A surface that combines an exposed β-strand with helices bearing both greasy and charged side chains poses a mixed chemical problem: a binder has to satisfy backbone hydrogen bonds, cover nonpolar surface and accommodate charges at once. The target here was a PIN domain-containing protein from Haladaptatus, possibly a single domain of it, and the binder was a nanobody. Every structure and binding outcome below was computed, not measured.

Target sequence: MPSYFFDTSALVKRYYDEQGTDVVDTIVEPAENNILITSLAVIETVSAFRRKQNRDSISRKEVDSLLAAFFDEALADFQIVPLDEQLFDYAFGLILEDNLRTFDSLQLSAARALATK

Starting nanobody: QVQLQESGGGLVQPGGSLRLSCAASGLSISGELMSWYRQAPGKERELVATTIGDGGSTQYADSVKGRFTISRDNAKNTVSLQMNSLKPEDTAVYYCNLGVFDDGILAIYWGQGTQVTVSS

Predicted structure:
């Protein structure tokens, strides 16, 4: 059974239809797939929906509906991985010492966190 | 369907060498995150070595640095771990790990594991 770790930009596509939503739905909808997000992603998702409201993309009522759908699904089906200092330390160490891009370092740090838990 | 199959484990004396191999099927490993983890009895699984991309970026746990070498062969879709100067504390089940990142989603795949036993 594969595990899928979502950053906030990918997670938002589940709830707000845009390019890539079909791919995200294909991954989230099967019950056998293990969906993981960080506790930081919860806060960032709220912020992302508020940015859409502030840019006149959606109304306050629409934001409330998106958040309800997100929390209902996340609390029922997702595994929420706690944010900790080790995740950040690993990512910064990889960027500074191994000359990896931030994106690659985040991938490696996430994989390490999941492997140790 | 993506699958990872480890091989090359076995029994070896202290100071000896083994080469582990991981064959991937169902997708190309070119440019992807490949790692070896290990889990000794009663201990948590730990990262041993990782390689990112095709340019040879590598990282090793301090306990194996200088003794282990991770390498990849994209044409054979395999990643290998050369283990030299083996010690009893290297005894563990070794797991191949593939991380595939696309559009904000990190898909994580594990192999079944291969046993390495270092014993006199």
């Amino acid at each position: 059974m594969p595990s899928y770790f979502f950053d906030t930009s990918a997670l938002v596509k589940r709830y707000y239809d845009e390019q890539g939503t079909d791919v995200v739905d294909t991954i989230v909808e099967p019950a056998e797939n293990n969906i993981l997000i960080t506790s930081l992603a919860v806060i960032e998702t709220v912020s992302a929906f508020r940015r859409k409201q502030n840019r006149d993309s959606i109304s306050r009522k629409e934001v409330d509906s998106l958040l309800a759908a997100f929390f209902d699904e996340a609390l029922a089906d997702f595994q929420i991985v706690p944010l900790d200092e080790q995740l950040f330390d690993y990512a910064f160490g990889l960027i500074l010492e191994d000359n990896l891009r931030t994106f690659d370092s985040l991938q490696l740090s996430a994989a390490r966190a999941l492997a140790t838990k | 369907q993506v699958q990872l199959q480890e091989s090359g484990g076995g029994l070896v004396q202290p100071g000896g060498s083994l080469r582990l191999s991981c064959a991937a099927s169902g997708l190309s490993i070119s440019g992807e995150l490949m790692s070896w983890y290990r889990q000794a009895p009663g201990k948590e699984r730990e990262l041993v070595a990782t390689t990112i991309g095709d340019g040879g970026s590598t990282q090793y746990a301090d306990s194996v640095k200088g003794r282990f070498t991770i390498s990849r062969d994209n044409a054979k879709n395999t990643v290998s771990l050369q283990m030299n100067s083996l010690k009893p504390e290297d005894t563990a089940v070794y797991y191949c790990n593939l991380g595939v990142f696309d559009d904000g989603i990190l898909a994580i795949y594990w192999g079944q594991g291969t046993q390495v036993t270092v014993s006199s």

Numbering runs sequentially along each chain, with no antibody scheme. In the starting model, CDR3 lay along the target strand, with binder G104, L106 and I108 making backbone hydrogen bonds to target D7, F5 and S3, respectively. CDR1, CDR2 and the framework met the neighbouring, largely helical surface.

The first design, T50→E/G99→E, was predicted to strengthen binding. Neither original residue had a steady target contact. E50 in CDR2 formed a salt bridge with target R112, while E99 in CDR3 only grazed target L108 and A111. Elsewhere, binder D103 gained a salt bridge to target K13, and binder I105 lost touch with target I27. Charge pairing was a plausible source of the gain, though the changes were not separated. This became the parent sequence.

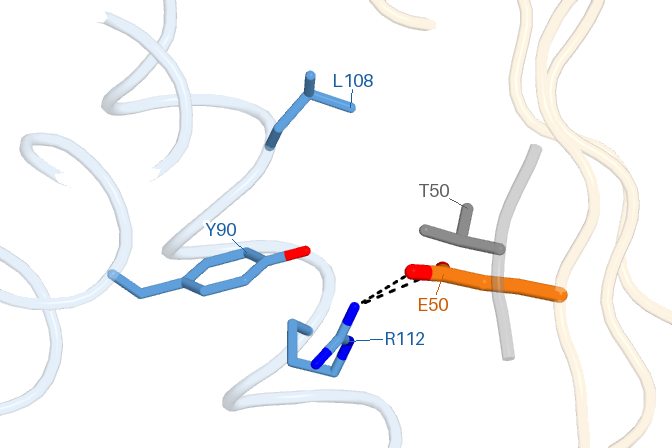
T50→E near target Y90, L108 and R112, with the old side chain in gray, the new one in orange and target residues in blue. Here and below, any dashes link polar atoms that lie close in one sampled model; the text follows the consensus of the predictions, so the two can differ.

L106→V/I108→L was expected to be a weaker binder. Besides pairing with the target backbone, binder L106 had rested against target F5, Q107 and L108, and binder I108 against target S3. The variant could not be placed reliably, so its contacts were unknown. Both changes preserved hydrophobicity, which suggested that side-chain length or branching mattered along this part of CDR3.

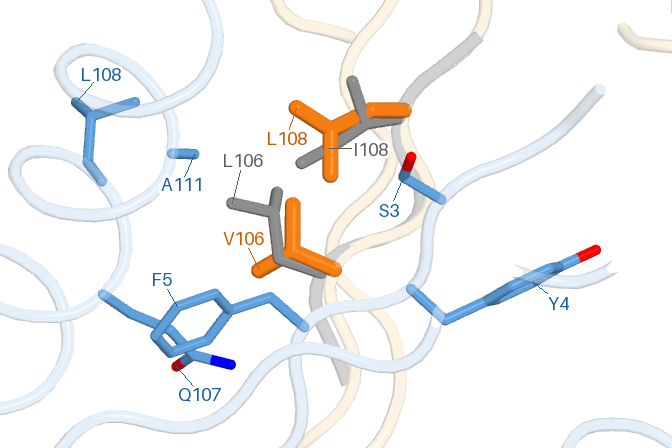
L106→V/I108→L with target S3, F5, Q107 and L108.

With F101→V/L106→K, the nanobody was much less likely to bind, by the model. Binder F101 had covered target D104, Q107 and L108, sharing that helix with binder L106. No dependable arrangement emerged for the variant. Shrinking the ring and putting a charge against nonpolar surface could each have been costly.

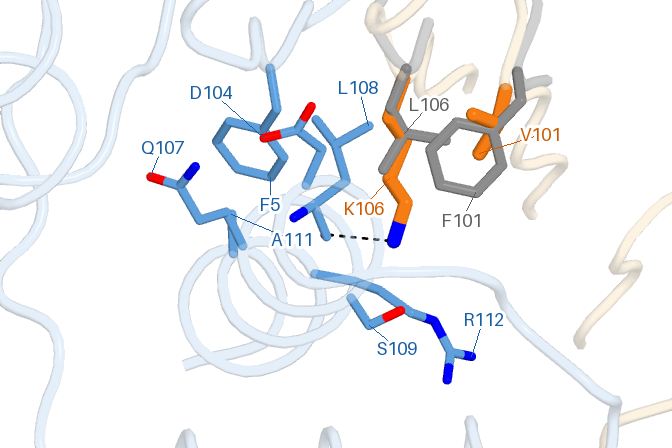
F101→V/L106→K with target F5, D104, Q107 and L108.

D103→L in CDR3 was predicted to be neutral. The salt bridge to target K13 gave way to a nonpolar contact with target V23, and the nanobody shifted. Binder E50 left target R112 for L100, binder Y37 moved from target A115 to T116, and binder L33 reached target R101, while binder I108 stopped packing against target S3. Gains and losses apparently cancelled, and the parent sequence was retained.

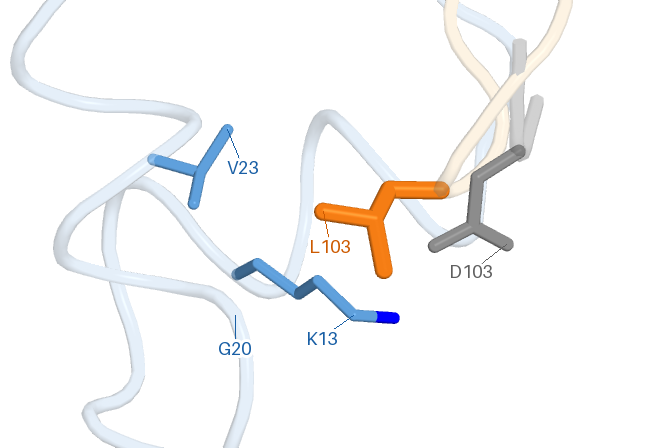
D103→L with target K13, G20 and V23.

I105→Y/L106→G was predicted to destabilize the complex severely. Binder I105 had nestled among target Y4, F6 and A10, with binder L106 lying between the target's strand and helix. The model found no convincing placement afterwards. Glycine removed a nonpolar side chain and could have loosened the paired backbone, while tyrosine added bulk next door; either might have contributed.

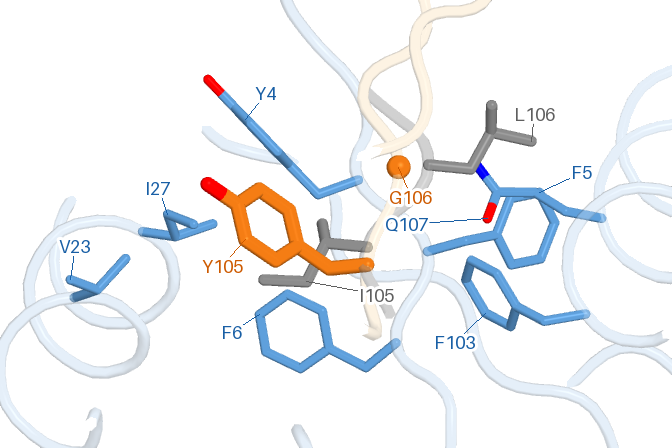
I105→Y/L106→G with target Y4, F5, F6 and Q107.

The single change I105→L was predicted to weaken binding. Leucine kept the contact with target F6 but lost Y4 and A10. Binder D103 also lost its salt bridge to target K13, although binder I52 picked up target D98. Since the two side chains are isomers, shape was the likely issue: β-branched isoleucine suits an extended backbone and seemed to fit this patch more closely.

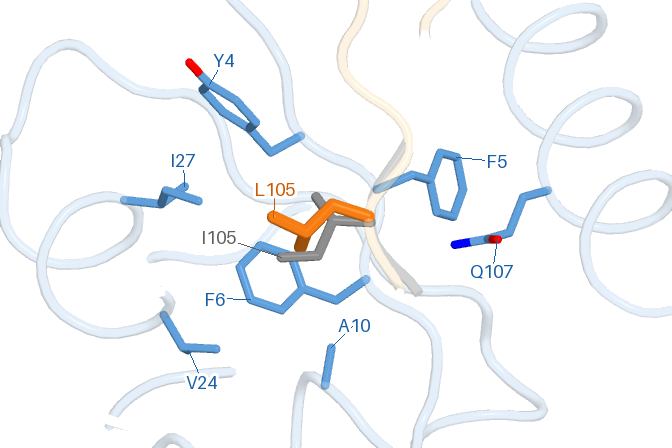
I105→L with target Y4, F6, A10 and I27.

S57→R/E99→M was expected to be a stronger binder. In CDR2, S57 had lacked a steady partner, whereas arginine lay against target D98 and formed a salt bridge with it. M99 settled onto target L108 and A111, nonpolar residues that glutamate had only brushed, and binder I108 also reached target A111. Both changes made chemical sense, so neither could take sole credit. Both were carried into the parent sequence.

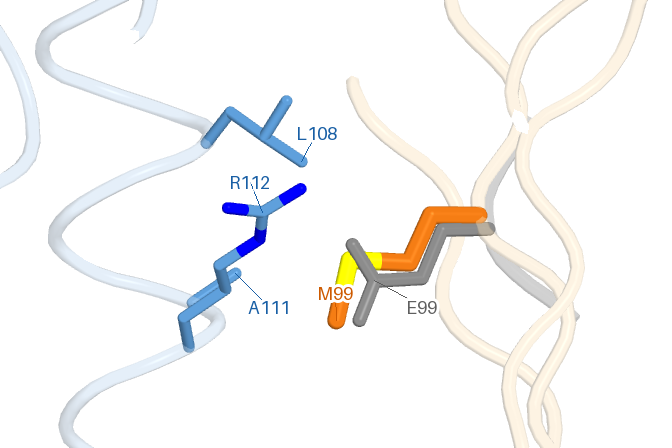
E99→M with target L108, A111 and R112.

E50→T/I105→G was predicted to be strongly deleterious. Threonine scarcely reached target R112 and could not replace the salt bridge. Glycine gave up the packing against target Y4, F6 and A10, leaving faint contacts with F5, D7 and Q107. Binder M99 also lost target L108 and binder D103 lost target K13, while binder I108 gained target F5.

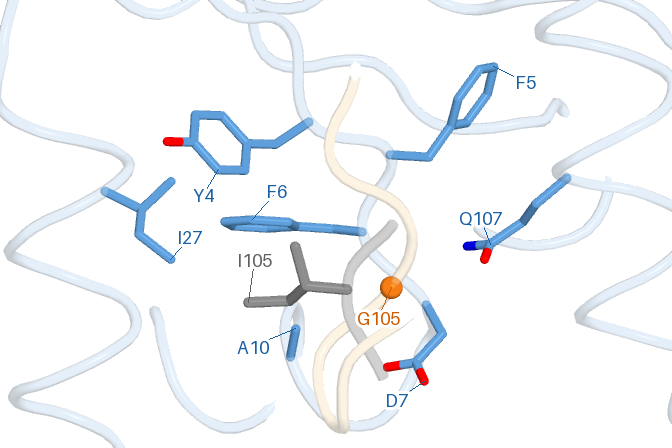
I105→G with target Y4, F6, D7 and A10.

On its own, I105→G was predicted to weaken binding. The same hydrophobic packing vanished, along with the backbone hydrogen bond from binder G104 to target D7 and the salt bridge from binder D103 to target K13. Binder E50 gained contact with target Y90. The penalty was smaller than in the preceding design, which argued for glutamate over threonine at position 50, at least alongside G105.

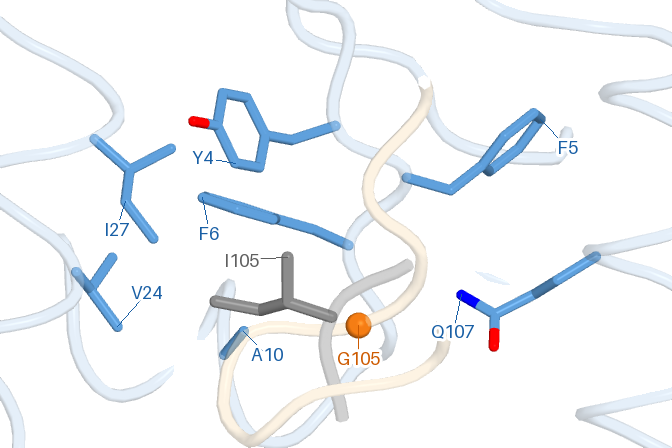
I105→G with target Y4, F5, F6 and Q107.

The I108→T/Y109→L design was less likely to bind, by the model. Binder T108 kept the backbone hydrogen bond to target S3 but lost the packing against S3 and A111, and binder L109 did not maintain tyrosine's contact with target P2. Binder E50 again gained target Y90. Reduced nonpolar coverage at the end of CDR3 was a reasonable explanation.

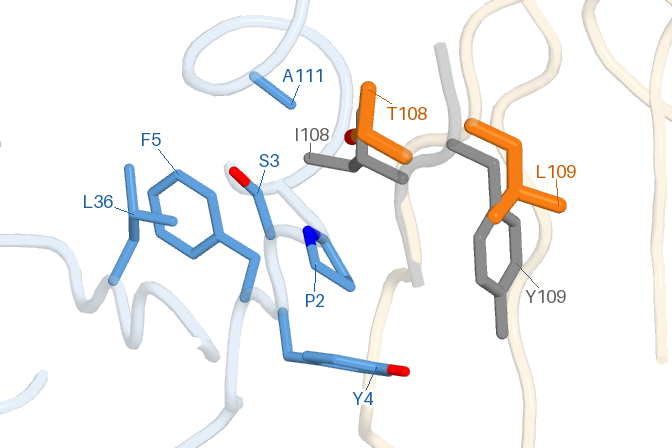
I108→T/Y109→L with target P2, S3 and A111.

L33→Y in CDR1 was predicted to stabilize the complex. Leucine and tyrosine both leaned on target L108, so the contacts did not explain the gain. A broader ring with a polar tip might have suited this mixed surface, but that remained conjecture. Y33 joined the parent sequence.

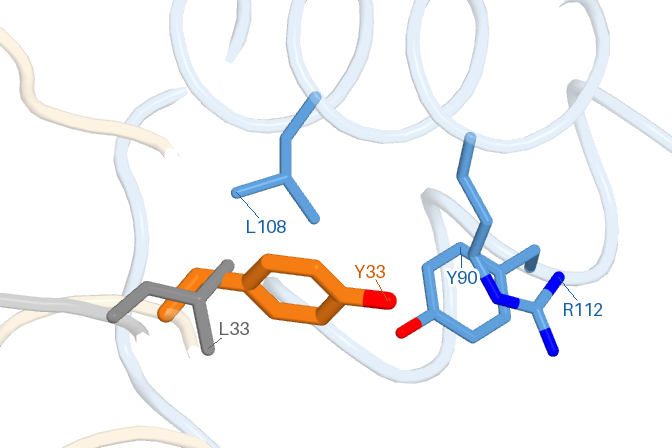
L33→Y with target Y90, L108 and R112.

D103→G/I105→G was expected to be a weaker binder. In the updated parent sequence, D103 only skimmed target A10 and K13, and its replacement only skimmed target D7. G105 exchanged firm packing against target Y4, F6 and A10 for glancing contacts along the strand and with target Q107. Given the earlier single change, losing isoleucine was probably enough to account for the result.

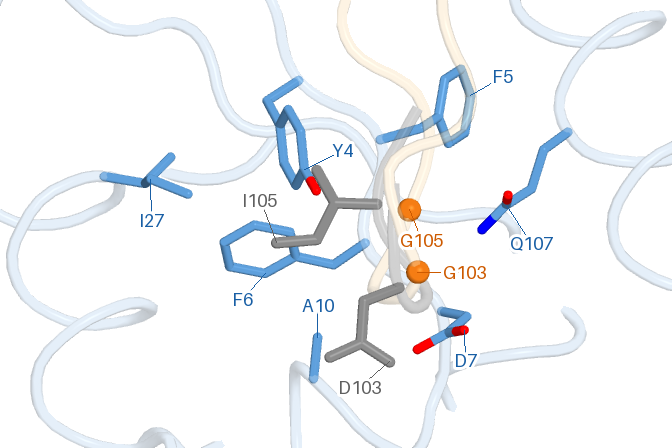
D103→G/I105→G with target Y4, F6, D7 and A10.

E50→F was predicted to be deleterious. By this point the glutamate lay against target Y90, hydrogen-bonded to it and paired with target R112. Phenylalanine made only marginal contact with target L94, L108 and R112, and binder R45 in the framework lost its hydrogen bond to the backbone of target A115. Despite the nearby leucines, this spot appeared to prefer a carboxylate.

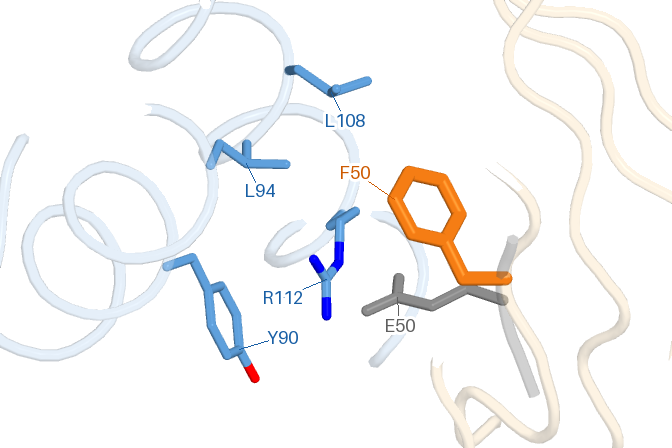
E50→F with target Y90, L94, L108 and R112.

Y33→F/F101→W was predicted to destabilize the complex. Binder F33 kept target L108 and added L100, whereas binder W101 kept target D104 but traded L100 and L108 for Q107. Binder R57 gained a salt bridge to target E97 while losing its packing against D98, and the hydrogen bond from binder R45 to target A115 disappeared. The larger indole may have fitted the leucines poorly, but its effect could not be separated from removal of the tyrosine hydroxyl.

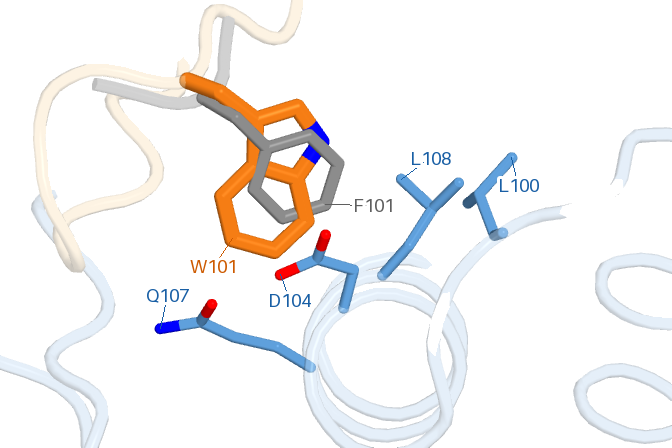
F101→W with target L100, D104, Q107 and L108.

R57→I/I105→G was expected to be a far weaker binder. Arginine had lain across target E97 and D98, forming a salt bridge with the latter; isoleucine contacted target G93, L94 and E97 with no charge to offer. G105 again vacated the patch around target Y4, F6 and A10. The drop exceeded that for I105→G alone, hinting that R57 contributed, although the parent sequences differed.

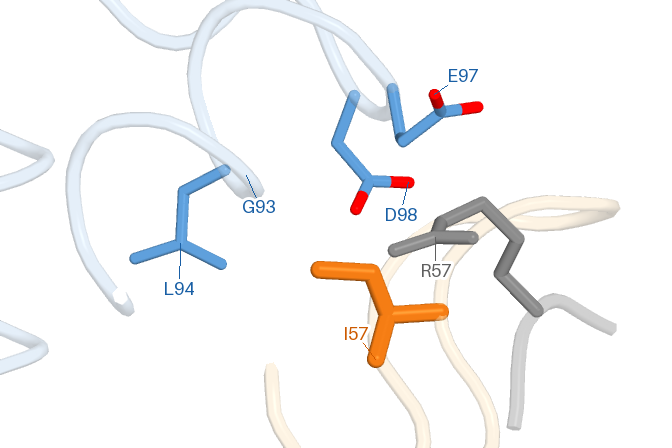
R57→I with target G93, L94, E97 and D98.

I105→Y/I108→T was predicted to weaken binding. Tyrosine retained target Y4 and F6 and reached I27, but lost A10. Threonine once more preserved the backbone hydrogen bond to target S3 without packing against S3 or A111, and binder L106 no longer packed against target F5. The side chains seemed to sit less snugly along the strand, though neither change could be singled out. The parent sequence stayed as it was.

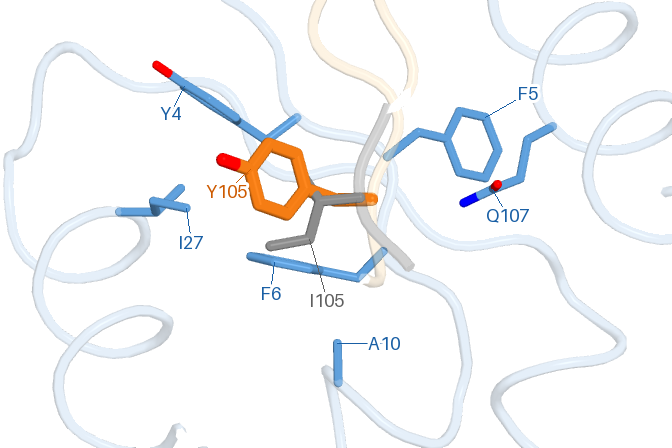
I105→Y with target Y4, F6, A10 and I27.

The best design overall carried L33→Y/T50→E/S57→R/G99→M. It was expected to be a much stronger binder than the starting nanobody, with moderate confidence in the modelled interface.

Final sequence: QVQLQESGGGLVQPGGSLRLSCAASGLSISGEYMSWYRQAPGKERELVAETIGDGGRTQYADSVKGRFTISRDNAKNTVSLQMNSLKPEDTAVYYCNLMVFDDGILAIYWGQGTQVTVSS

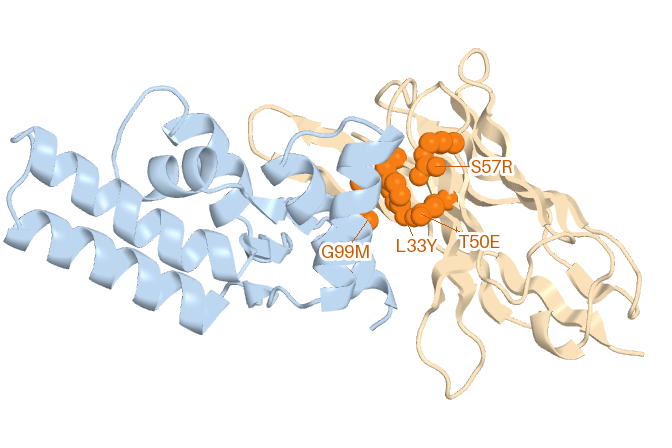
The whole final complex, with the target in pale blue, the binder in pale orange and the side chains that differ from the start as orange spheres.

For this target, the predictions favored a CDR3 that paired its backbone with target S3, F5 and D7 while placing well-fitted hydrophobic side chains alongside. The clearest case was isoleucine at binder position 105, against target Y4, F6 and A10, where both leucine and glycine fell short. Binder F101, L106 and I108 also looked worth keeping, although they were only changed in combination. Binder position 103 tolerated leucine, with a shift in pose.

On the helices, the predictions favored glutamate at binder position 50, facing target R112 and Y90, and tyrosine at 33, over target L108. They also favored, as a pair, arginine at 57 beside target D98 and methionine at 99 against target L108 and A111. They disfavored designs that removed the charge at 50 or 57, or that shortened, reshaped or added polarity to the hydrophobic CDR3 side chains along the target strand.